A minibinder against the PBS-linker domain of a phycobilisome rod linker

The target was the PBS-linker domain of the phycoerythrocyanin-associated 34.5 kDa phycobilisome rod linker polypeptide from Mastigocladus laminosus.

Target sequence: STSVAERLAIKDEVDKKIELRPNWSEDELQIVFKTAYEQVFGRQGLYASQRFATAEALLRNGKISVKQFIELLAKSEFYKECFFYNNSQVRFIELNYKHLLGRAPYDQSEIAFHVDLYAAAGYDAEIESYIYSPEYDNAFGNFVVPYYRGFQSIPGMKTVGFNRIFELYRGRANSDN

Starting sequence of the 77-residue minibinder: MTYKEFLLKIAKKVSEFYDKGEVDEERAGKVLGVFGFQAKLSYGDVKEILSVLSEEAAKYALKMFKKLEEKEKEEKQ

The predicted pose of the binder on its target:
């Protein structure tokens, strides 16, 4: 049976920030990769054949930060295939908030801004706007993997409709399998 | 990259889209105004960055920047 200590450790691991610290072990680095893939691409992450070997090597060798690793994932053709080509623009923006900032958009003004940004500056600018934002820097800095930051911090959800986010989460889990 | 460097990169990209006719002055200006406000840049810094755009686009950017400043002040008080 699962002990209370094991349950607390599992919960602690789920709630715990995943950060690439100086003097990391290989096990810690692999946790960073796994966590980043799960956050950016969804619950199941990636199969081994789908991993971003070049980006992983750059991070391993200290040539890029975790923030830059996330940027490379979100700018990839694979990310576009998963989330960009087959979705409405509004849906894509919602997914970018989820994946890159760990929250839903607060209201329509955030969505409208990103619609205009994409029109004015294109795909890379759209992705960069999340990663290089003050919000990202304050929440994750250069070395913390983005994570879900909770429904209670998203007041726009009450105004726009809670069901929209719930339907998105539920549909993705069912449709990918 | 610093946030000011990021903003300059975006301003140059917006200018390229504008020169190609892919975005209008209003949309281009509003986007840059929001970024300037988020970066907490001074009015002079925003104006300098906007100099790469048409006068009309710069007017929209400054209008948006001022709107956001006023809304922020109202929310604090």
């Amino acid at each position: 049976s699962t002990s209370v200590a094991e349950r607390l450790a599992i919960k602690d691991e789920v709630d715990k920030k995943i950060e690439l610290r100086p003097n990391w072990s290989e096990d810690e680095l692999q946790i960073v990769f796994k966590t980043a893939y799960e956050q950016v691409f969804g619950r199941q992450g990636l199969y081994a054949s789908q991993r971003f070997a070049t980006a992983e090597a750059l991070l391993r060798n200290g040539k890029i930060s975790v923030k830059q690793f996330i940027e490379l994932l979100a700018k990839s053709e694979f990310y576009k295939e998963c989330f960009f080509y087959n979705n409405s623009q509004v849906r894509f923006i919602e997914l970018n908030y989820k994946h890159l900032l760990g929250r839903a958009p607060y209201d329509q003004s955030e969505i409208a801004f990103h619609v205009d940004l994409y029109a004015a500056a294109g795909y890379d600018a759209e992705i960069e706007s999340y990663i290089y934002s003050p919000e990202y820097d304050n929440a994750f800095g250069n070395f913390v993997v983005p994570y879900y930051r909770g429904f209670q911090s998203i007041p726009g959800m009450k105004t726009v409709g809670f069901n929209r986010i719930f339907e998105l989460y539920r549909g993705r889990a069912n449709s990918d399998n | 990259m610093t946030y000011k460097e990021f903003l300059l990169k975006i301003a140059k990209k917006v200018s390229e889209f504008y020169d190609k006719g892919e975005v209008d002055e209003e949309r281009a200006g509003k986007v840059l105004g929001v970024f300037g406000f988020q970066a907490k840049l001074s009015y002079g810094d925003v104006k300098e960055i906007l100099s790469v755009l048409s006068e009309e686009a710069a007017k929209y950017a400054l209008k948006m920047f001022k709107k956001l400043e006023e809304k922020e002040k109202e929310e604090k008080q």

All structures and binding outcomes described here were predicted by computation, and none was measured in an experiment.

The first variant, Y3F + K13Y, gave a slight predicted loss against the starting design, which served as the reference. Both replacements lay in the binder's first helix. Without its hydroxyl, the ring at position 3 still met target Y132 and P134 and also touched S133, while binder Y13 reached target A120 as well as A121. However, the binder shifted, drawing its F6 away from target Y132 and its V14 and F17 away from target A120. These losses may have outweighed the local gains.

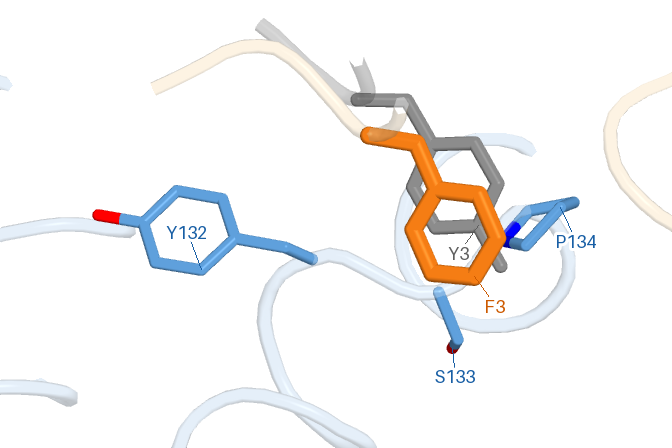
Y3F beside target Y132, S133 and P134, with the old side chain in gray, the new one in orange and target residues in blue. Dashes in these pictures mark polar contacts in a single prediction; a bond that most other predictions lack is treated as absent in the text.

Y3L + F6R + K13Y was a far poorer predicted binder. In the reference, binder F6 lay against target E128, S129 and Y132. Arginine might in principle pair with E128, but it would be a poor substitute for a flat, nonpolar ring. The variant could not be placed reliably on the target, so the cause remained uncertain.

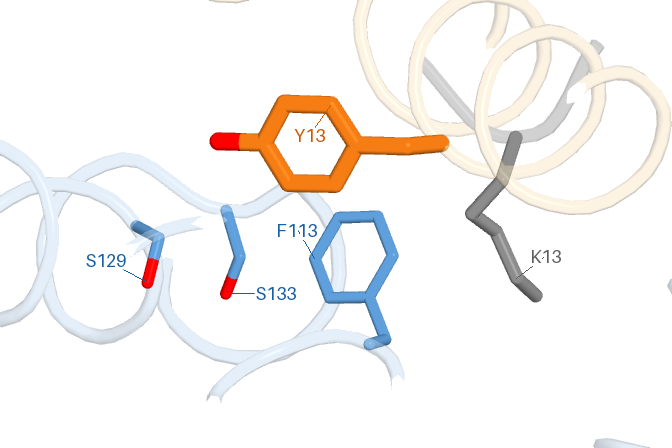
K13Y, shown with target F113, S129 and S133.

With M1F + F6S, computed binding went down. The binder's first residue moved from target Y132 to D137, and S6 made a hydrogen bond to the backbone of target Y132 in place of the ring's broad contact. Binder K9 also switched its salt bridge from target E128 to E71. The small, polar serine probably could not make up for the lost packing, although its effect was not separated from that of M1F.

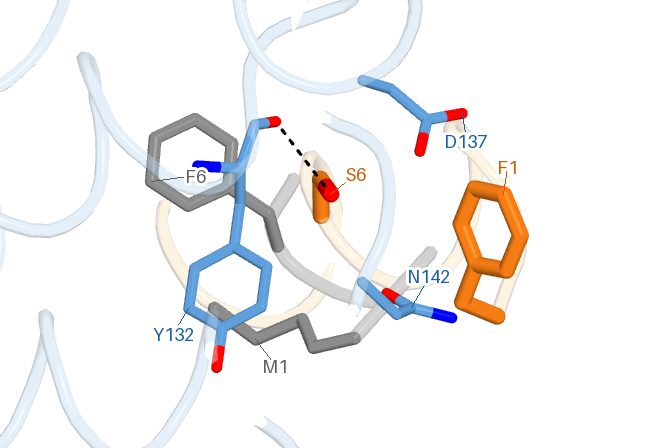
F6S and M1F with target Y132, D137 and N142.

Y3L + F6H + V23L brought a large predicted loss. It altered the binder's aromatic pair next to target Y132, together with a loop valine that had rested on target A120. No dependable bound arrangement emerged, leaving no new contacts to interpret. Histidine's greater polarity at position 6 was only one possible cause.

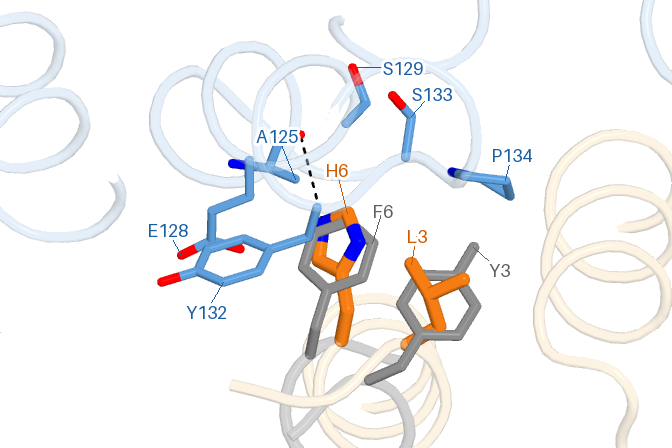
F6H and Y3L with target A125, E128, S129, Y132, S133 and P134.

The single replacement V31N sent computed binding sharply down. V31, in the binder's second helix, had nestled against target F113, D116 and L117, and with asparagine there the binder's placement became uncertain. The two side chains are similar in size, so polarity was the likely problem: an amide pressed against phenylalanine and leucine gives up hydrogen bonds to water and receives little in return.

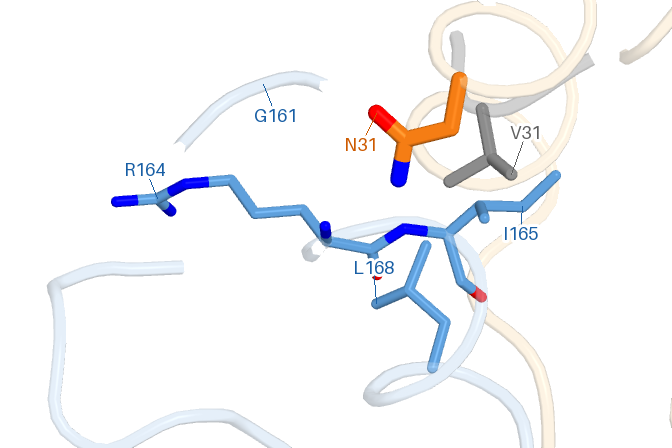
V31N, shown with target G161, R164, I165 and L168.

Y3M + F6R + F17V was a much poorer predicted binder than the reference. It removed aromatic rings from both ends of the first helix, including binder F17, which had covered target A120, A121 and G122. Losing so much nonpolar surface was a plausible cause, but the modelled complex was too uncertain to show which replacement mattered.

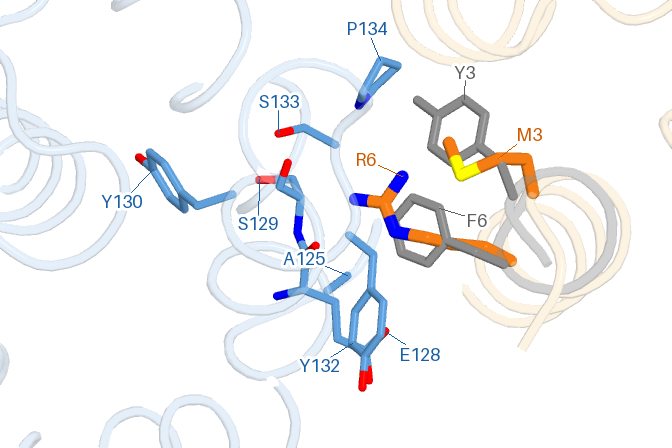
F6R and Y3M with target A125, E128, S129, Y130, Y132, S133 and P134.

F35L produced a predicted gain and became the new reference. In the binder's second helix, phenylalanine had touched target F113, L117 and S129, whereas leucine kept only F113. The reduced contact did not itself explain the gain. One possibility was that a smaller side chain, still hydrophobic, let the surrounding helices settle more comfortably on the target.

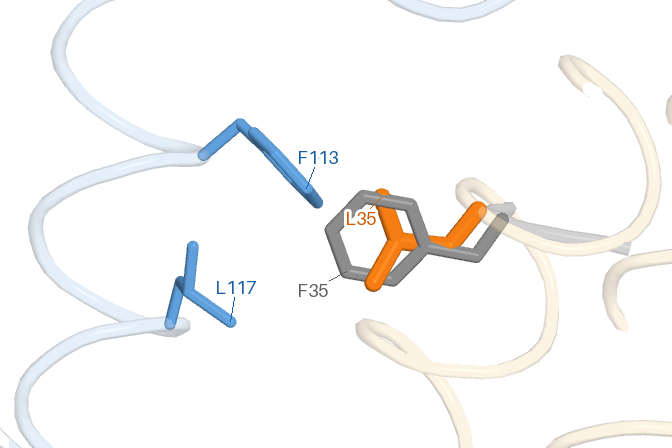
F35L beside target F113 and L117.

On this new background, K30V left computed binding about the same and was not kept. Like the lysine before it, this second-helix valine lay against target Y169, and it also reached R172. Nearby, binder V31 gained contact with target F113 while binder V34 lost target I165. Position 30 appeared not to need its positive charge.

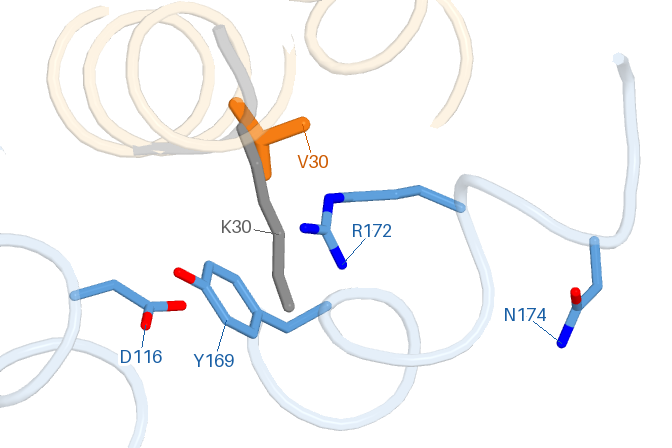
K30V with target D116, Y169, R172 and N174.

Y3T made no appreciable difference to predicted binding, and the reference stood. The binder's tyrosine had spread over target Y132, S133 and P134, whereas threonine only grazed Y132. A distant salt bridge from binder E75 to target R164 also disappeared, while binder F17 gained target A119. For all its contacts, the ring at position 3 seemed dispensable.

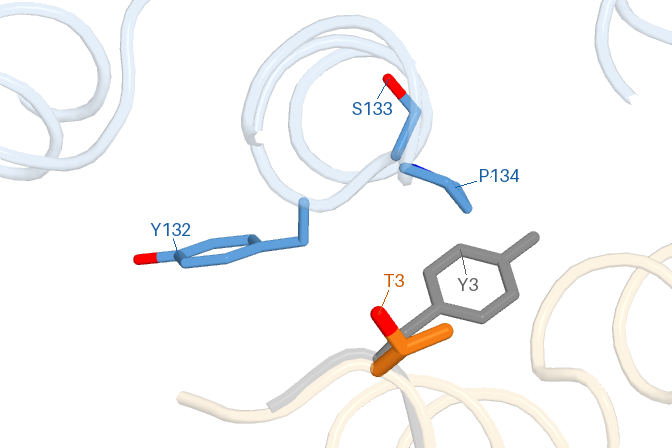
Y3T beside target Y132, S133 and P134.

L68W, in the binder's fourth helix, led to a predicted loss. Tryptophan met the same target residues as leucine, I165 and L168, so the added bulk found no new partner. Elsewhere, binder R27 came close to the similarly charged target R172. The contacts gave no firm explanation, but the large, rigid ring may have fitted this aliphatic patch less well.

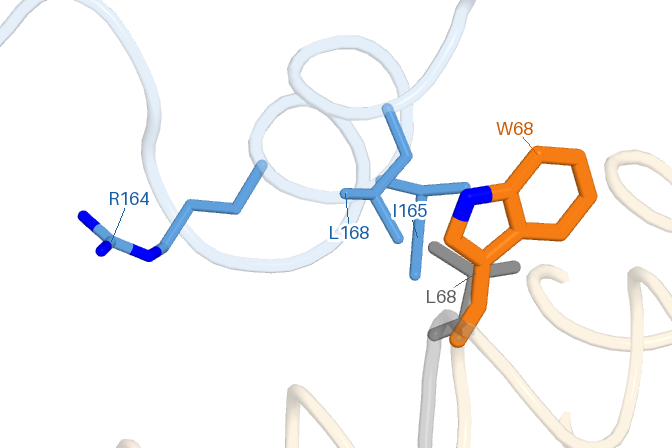
L68W beside target R164, I165 and L168.

Computed binding for F6V + V23K + K30W went down. Binder V6 held on to target Y132 but no longer reached E128 or S129, and binder K23 lost the contact that valine had made with target A120. Binder W30 extended across target Y169, R172 and D176, while its neighbour V34 came away from target I165 and Y169. The new tryptophan surface apparently did not offset the packing lost elsewhere.

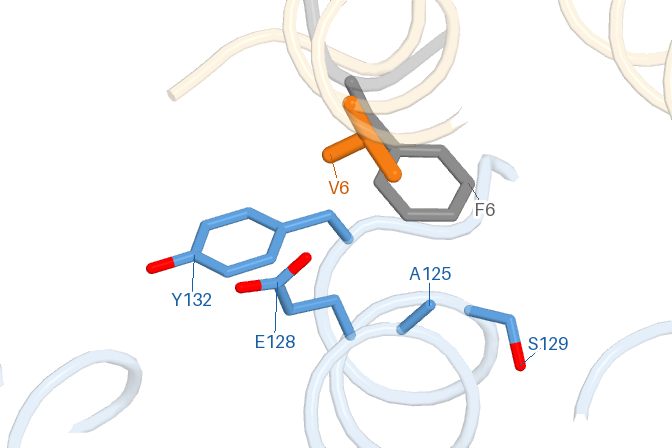
F6V with target A125, E128, S129 and Y132.

K12R + K13A resulted in a large predicted loss. In the binder's first helix, position 12 had no lasting contact with the target before or after, and position 13 touched target A121 as either lysine or alanine. Farther off, binder F6 lost target Y132 and binder R27 lost target A119, while other contacts formed. These modest rearrangements did not account for the size of the loss.

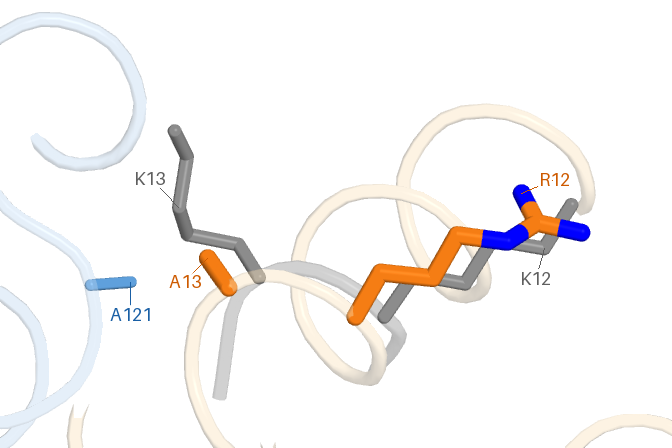
K13A and K12R with target A121.

A58Q + K76N was a better predicted binder, and both replacements joined F35L in the reference. Both lay in the fourth helix, at positions that had not engaged the target consistently. Afterwards, binder Q58 still had no regular partner and N76 merely brushed target R164. The contacts therefore left the gain unexplained, and neither replacement could be credited alone.

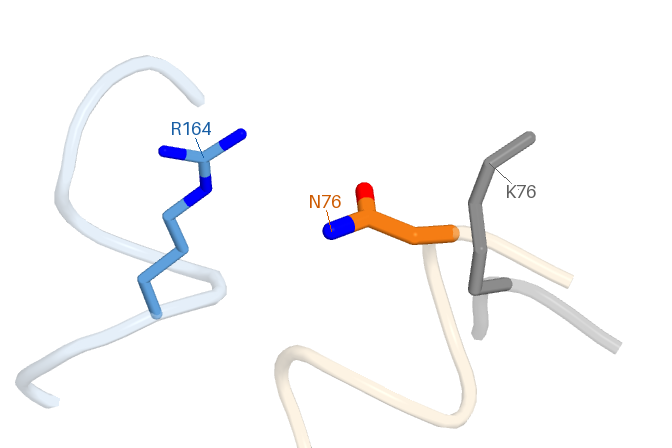
K76N near target R164.

With F17N + Q38K + K67E, predicted binding stayed roughly level, and the variant was set aside. Binder N17 exchanged the ring's cover of target A120, A121 and G122 for a hydrogen bond to the A120 backbone. Binder Q38 had rested on target P134 and I165, whereas lysine only skimmed Y97, F113 and P134. Binder position 67 lost its faint contact with target L168. The binder also shifted, bringing its K40 onto target M157, so gains and losses may have cancelled.

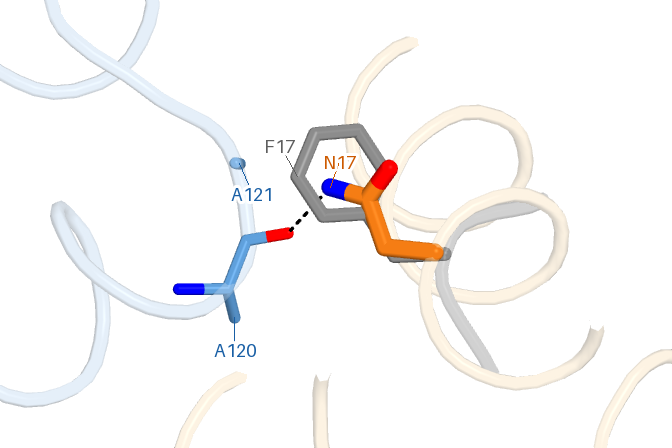
F17N beside target A120 and A121.

L35W lowered computed binding. The tryptophan left target F113, leucine's partner, and lay against S129, Y132 and S133 instead. Binder F17, V23 and R27 lost their respective contacts with target G122, A120 and A119. Since leucine had now outperformed both phenylalanine and tryptophan, a reasonable inference was that a bulky ring here disturbed the seating of the binder.

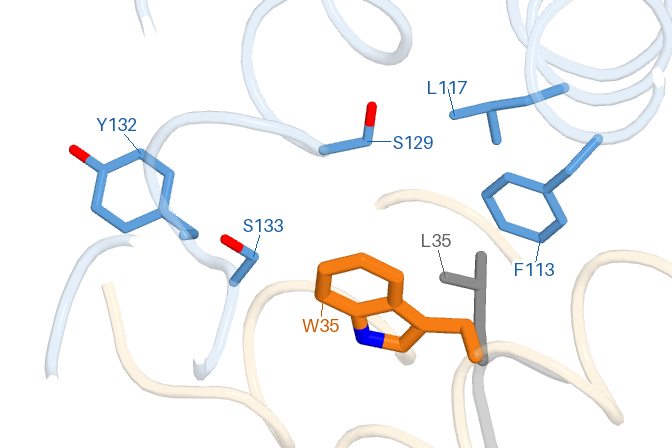
L35W with target F113, L117, S129, Y132 and S133.

R27V + L68Q was a poorer predicted binder. In the second helix, valine still touched target D116 but gave up arginine's salt bridge to it and the contact with A119. In the fourth, the polar glutamine failed to keep leucine's hold on target I165 and L168. The binder moved, and its K30 and K71 formed salt bridges with target D116 and D107, respectively. Either replacement could have caused the loss, which these new pairings did not prevent.

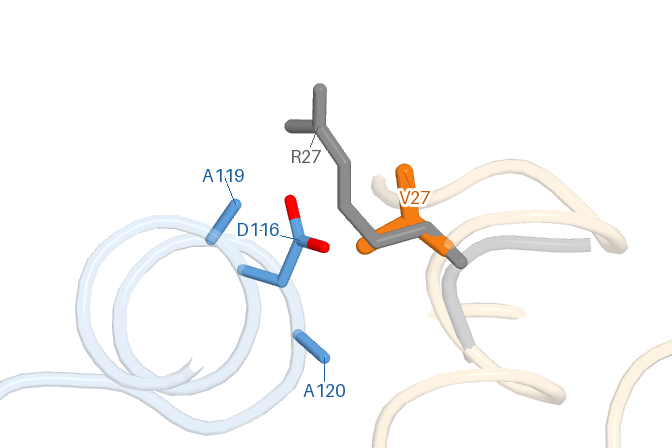
R27V beside target D116, A119 and A120.

Y3A + V34F gave neither a clear predicted gain nor a loss, and was not carried forward. Binder A3 no longer engaged the target, in keeping with a dispensable ring there. In the second helix, F34 retained valine's contacts with target F113 and Y169 but not I165. As the binder repositioned, its K30 paired with target D176 and its F37 gained packing and a backbone hydrogen bond with target Y169, perhaps compensating.

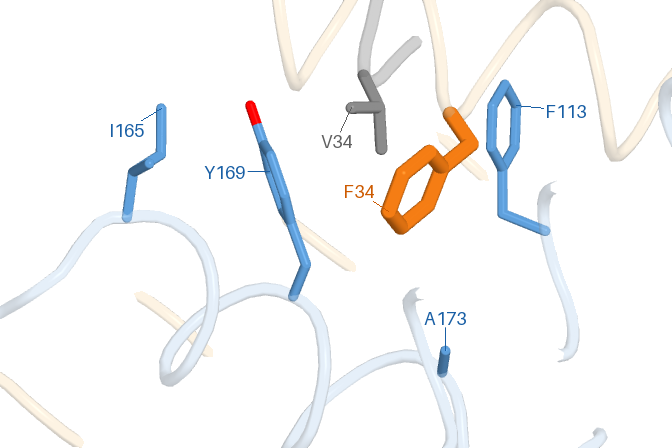
V34F with target F113, I165, Y169 and A173.

With E22K + E25D + G44E, computed binding went up, and this variant became the reference. Binder position 22, in a loop, only grazed target A119 before and after, while positions 25 and 44, in the second and third helices, had no persistent target partner. Binder K30 gained contact with target Y169, but binder K71 approached the similarly charged target R164. The contacts offered no clear explanation, though redistributed surface charge may have helped indirectly.

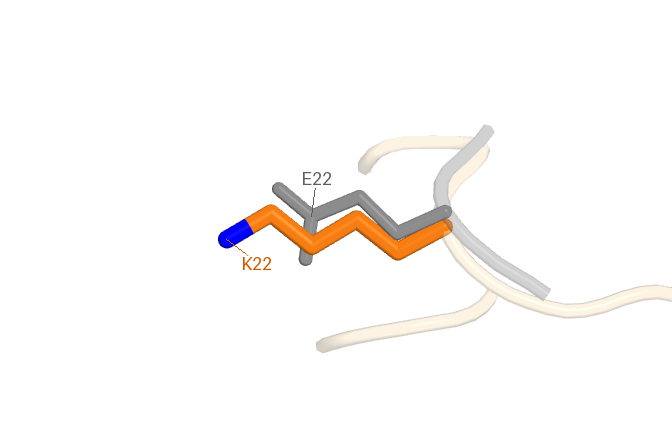
E22K, with no target residue near enough to be drawn.

F6E + E26K gave a predicted loss. In the second helix, binder K26 replaced an acidic side chain near target D176 and formed a hydrogen bond to the backbone of target S175, a seemingly favorable exchange. Binder E6, however, kept only target Y132, and binder K9 lost its salt bridge to target E128. Putting a carboxylate where a ring had lain against E128 was the likelier cause, although the two replacements were not tested separately.

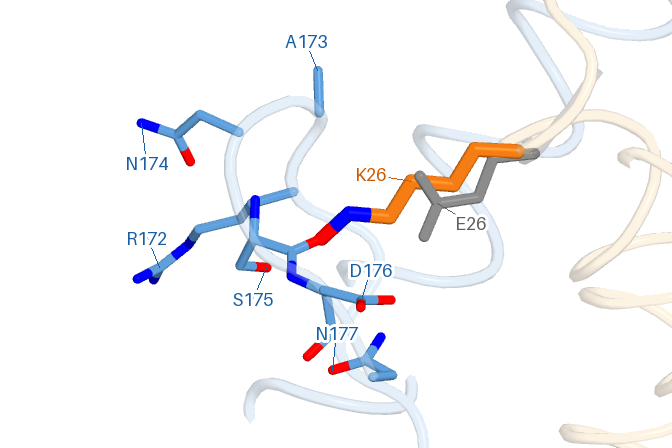
E26K with target R172, A173, N174, S175, D176 and N177.

The best design overall carried E22K + E25D + F35L + G44E + A58Q + K76N. It was a far better predicted binder than the starting design, and its interface was modelled with confidence.

Final sequence: MTYKEFLLKIAKKVSEFYDKGKVDDERAGKVLGVLGFQAKLSYEDVKEILSVLSEEAQKYALKMFKKLEEKEKEENQ

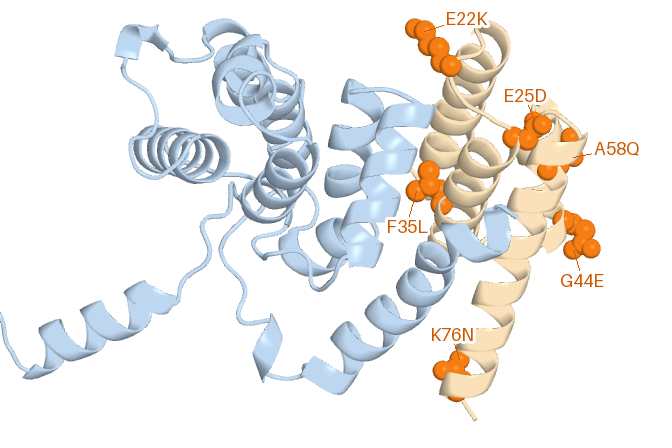
The whole final complex, with the target in pale blue, the binder in pale orange and side chains that differ from the start as orange spheres.

Taken together, the predictions favored moderately sized hydrophobic side chains against the target patch around F113 and L117. The clearest evidence came from single replacements in the binder: valine did far better than asparagine at position 31, and leucine did better than either aromatic residue at 35. Leucine was likewise preferred to tryptophan at binder position 68, facing target I165, and a variant with glutamine there also fared worse.

Along the first helix, the predictions favored keeping binder F6 against target E128, S129 and Y132. Every variant that replaced it lost computed binding, although each carried other replacements too. The best design also kept binder I10, K13, V14, F17 and V23 over the small target residues A120, A121, G122 and A125, and binder K30, V34 and M64 against target Y169. Salt bridges joined binder K9, R27 and E75 to target E128, D116 and R164, respectively, though their individual worth was not isolated. Binder positions 3 and 30 accepted other side chains with little predicted effect, as did 17, 34 and 38 in particular combinations.

The predictions thus argued against polar or charged groups at binder positions 6 and 31, against oversized rings at 35 and 68, and against the paired replacement K12R + K13A. They also favored two sets of replacements that scarcely met the target, for reasons the contacts did not reveal. Touching more of this target was not in itself a guide to better predicted binding.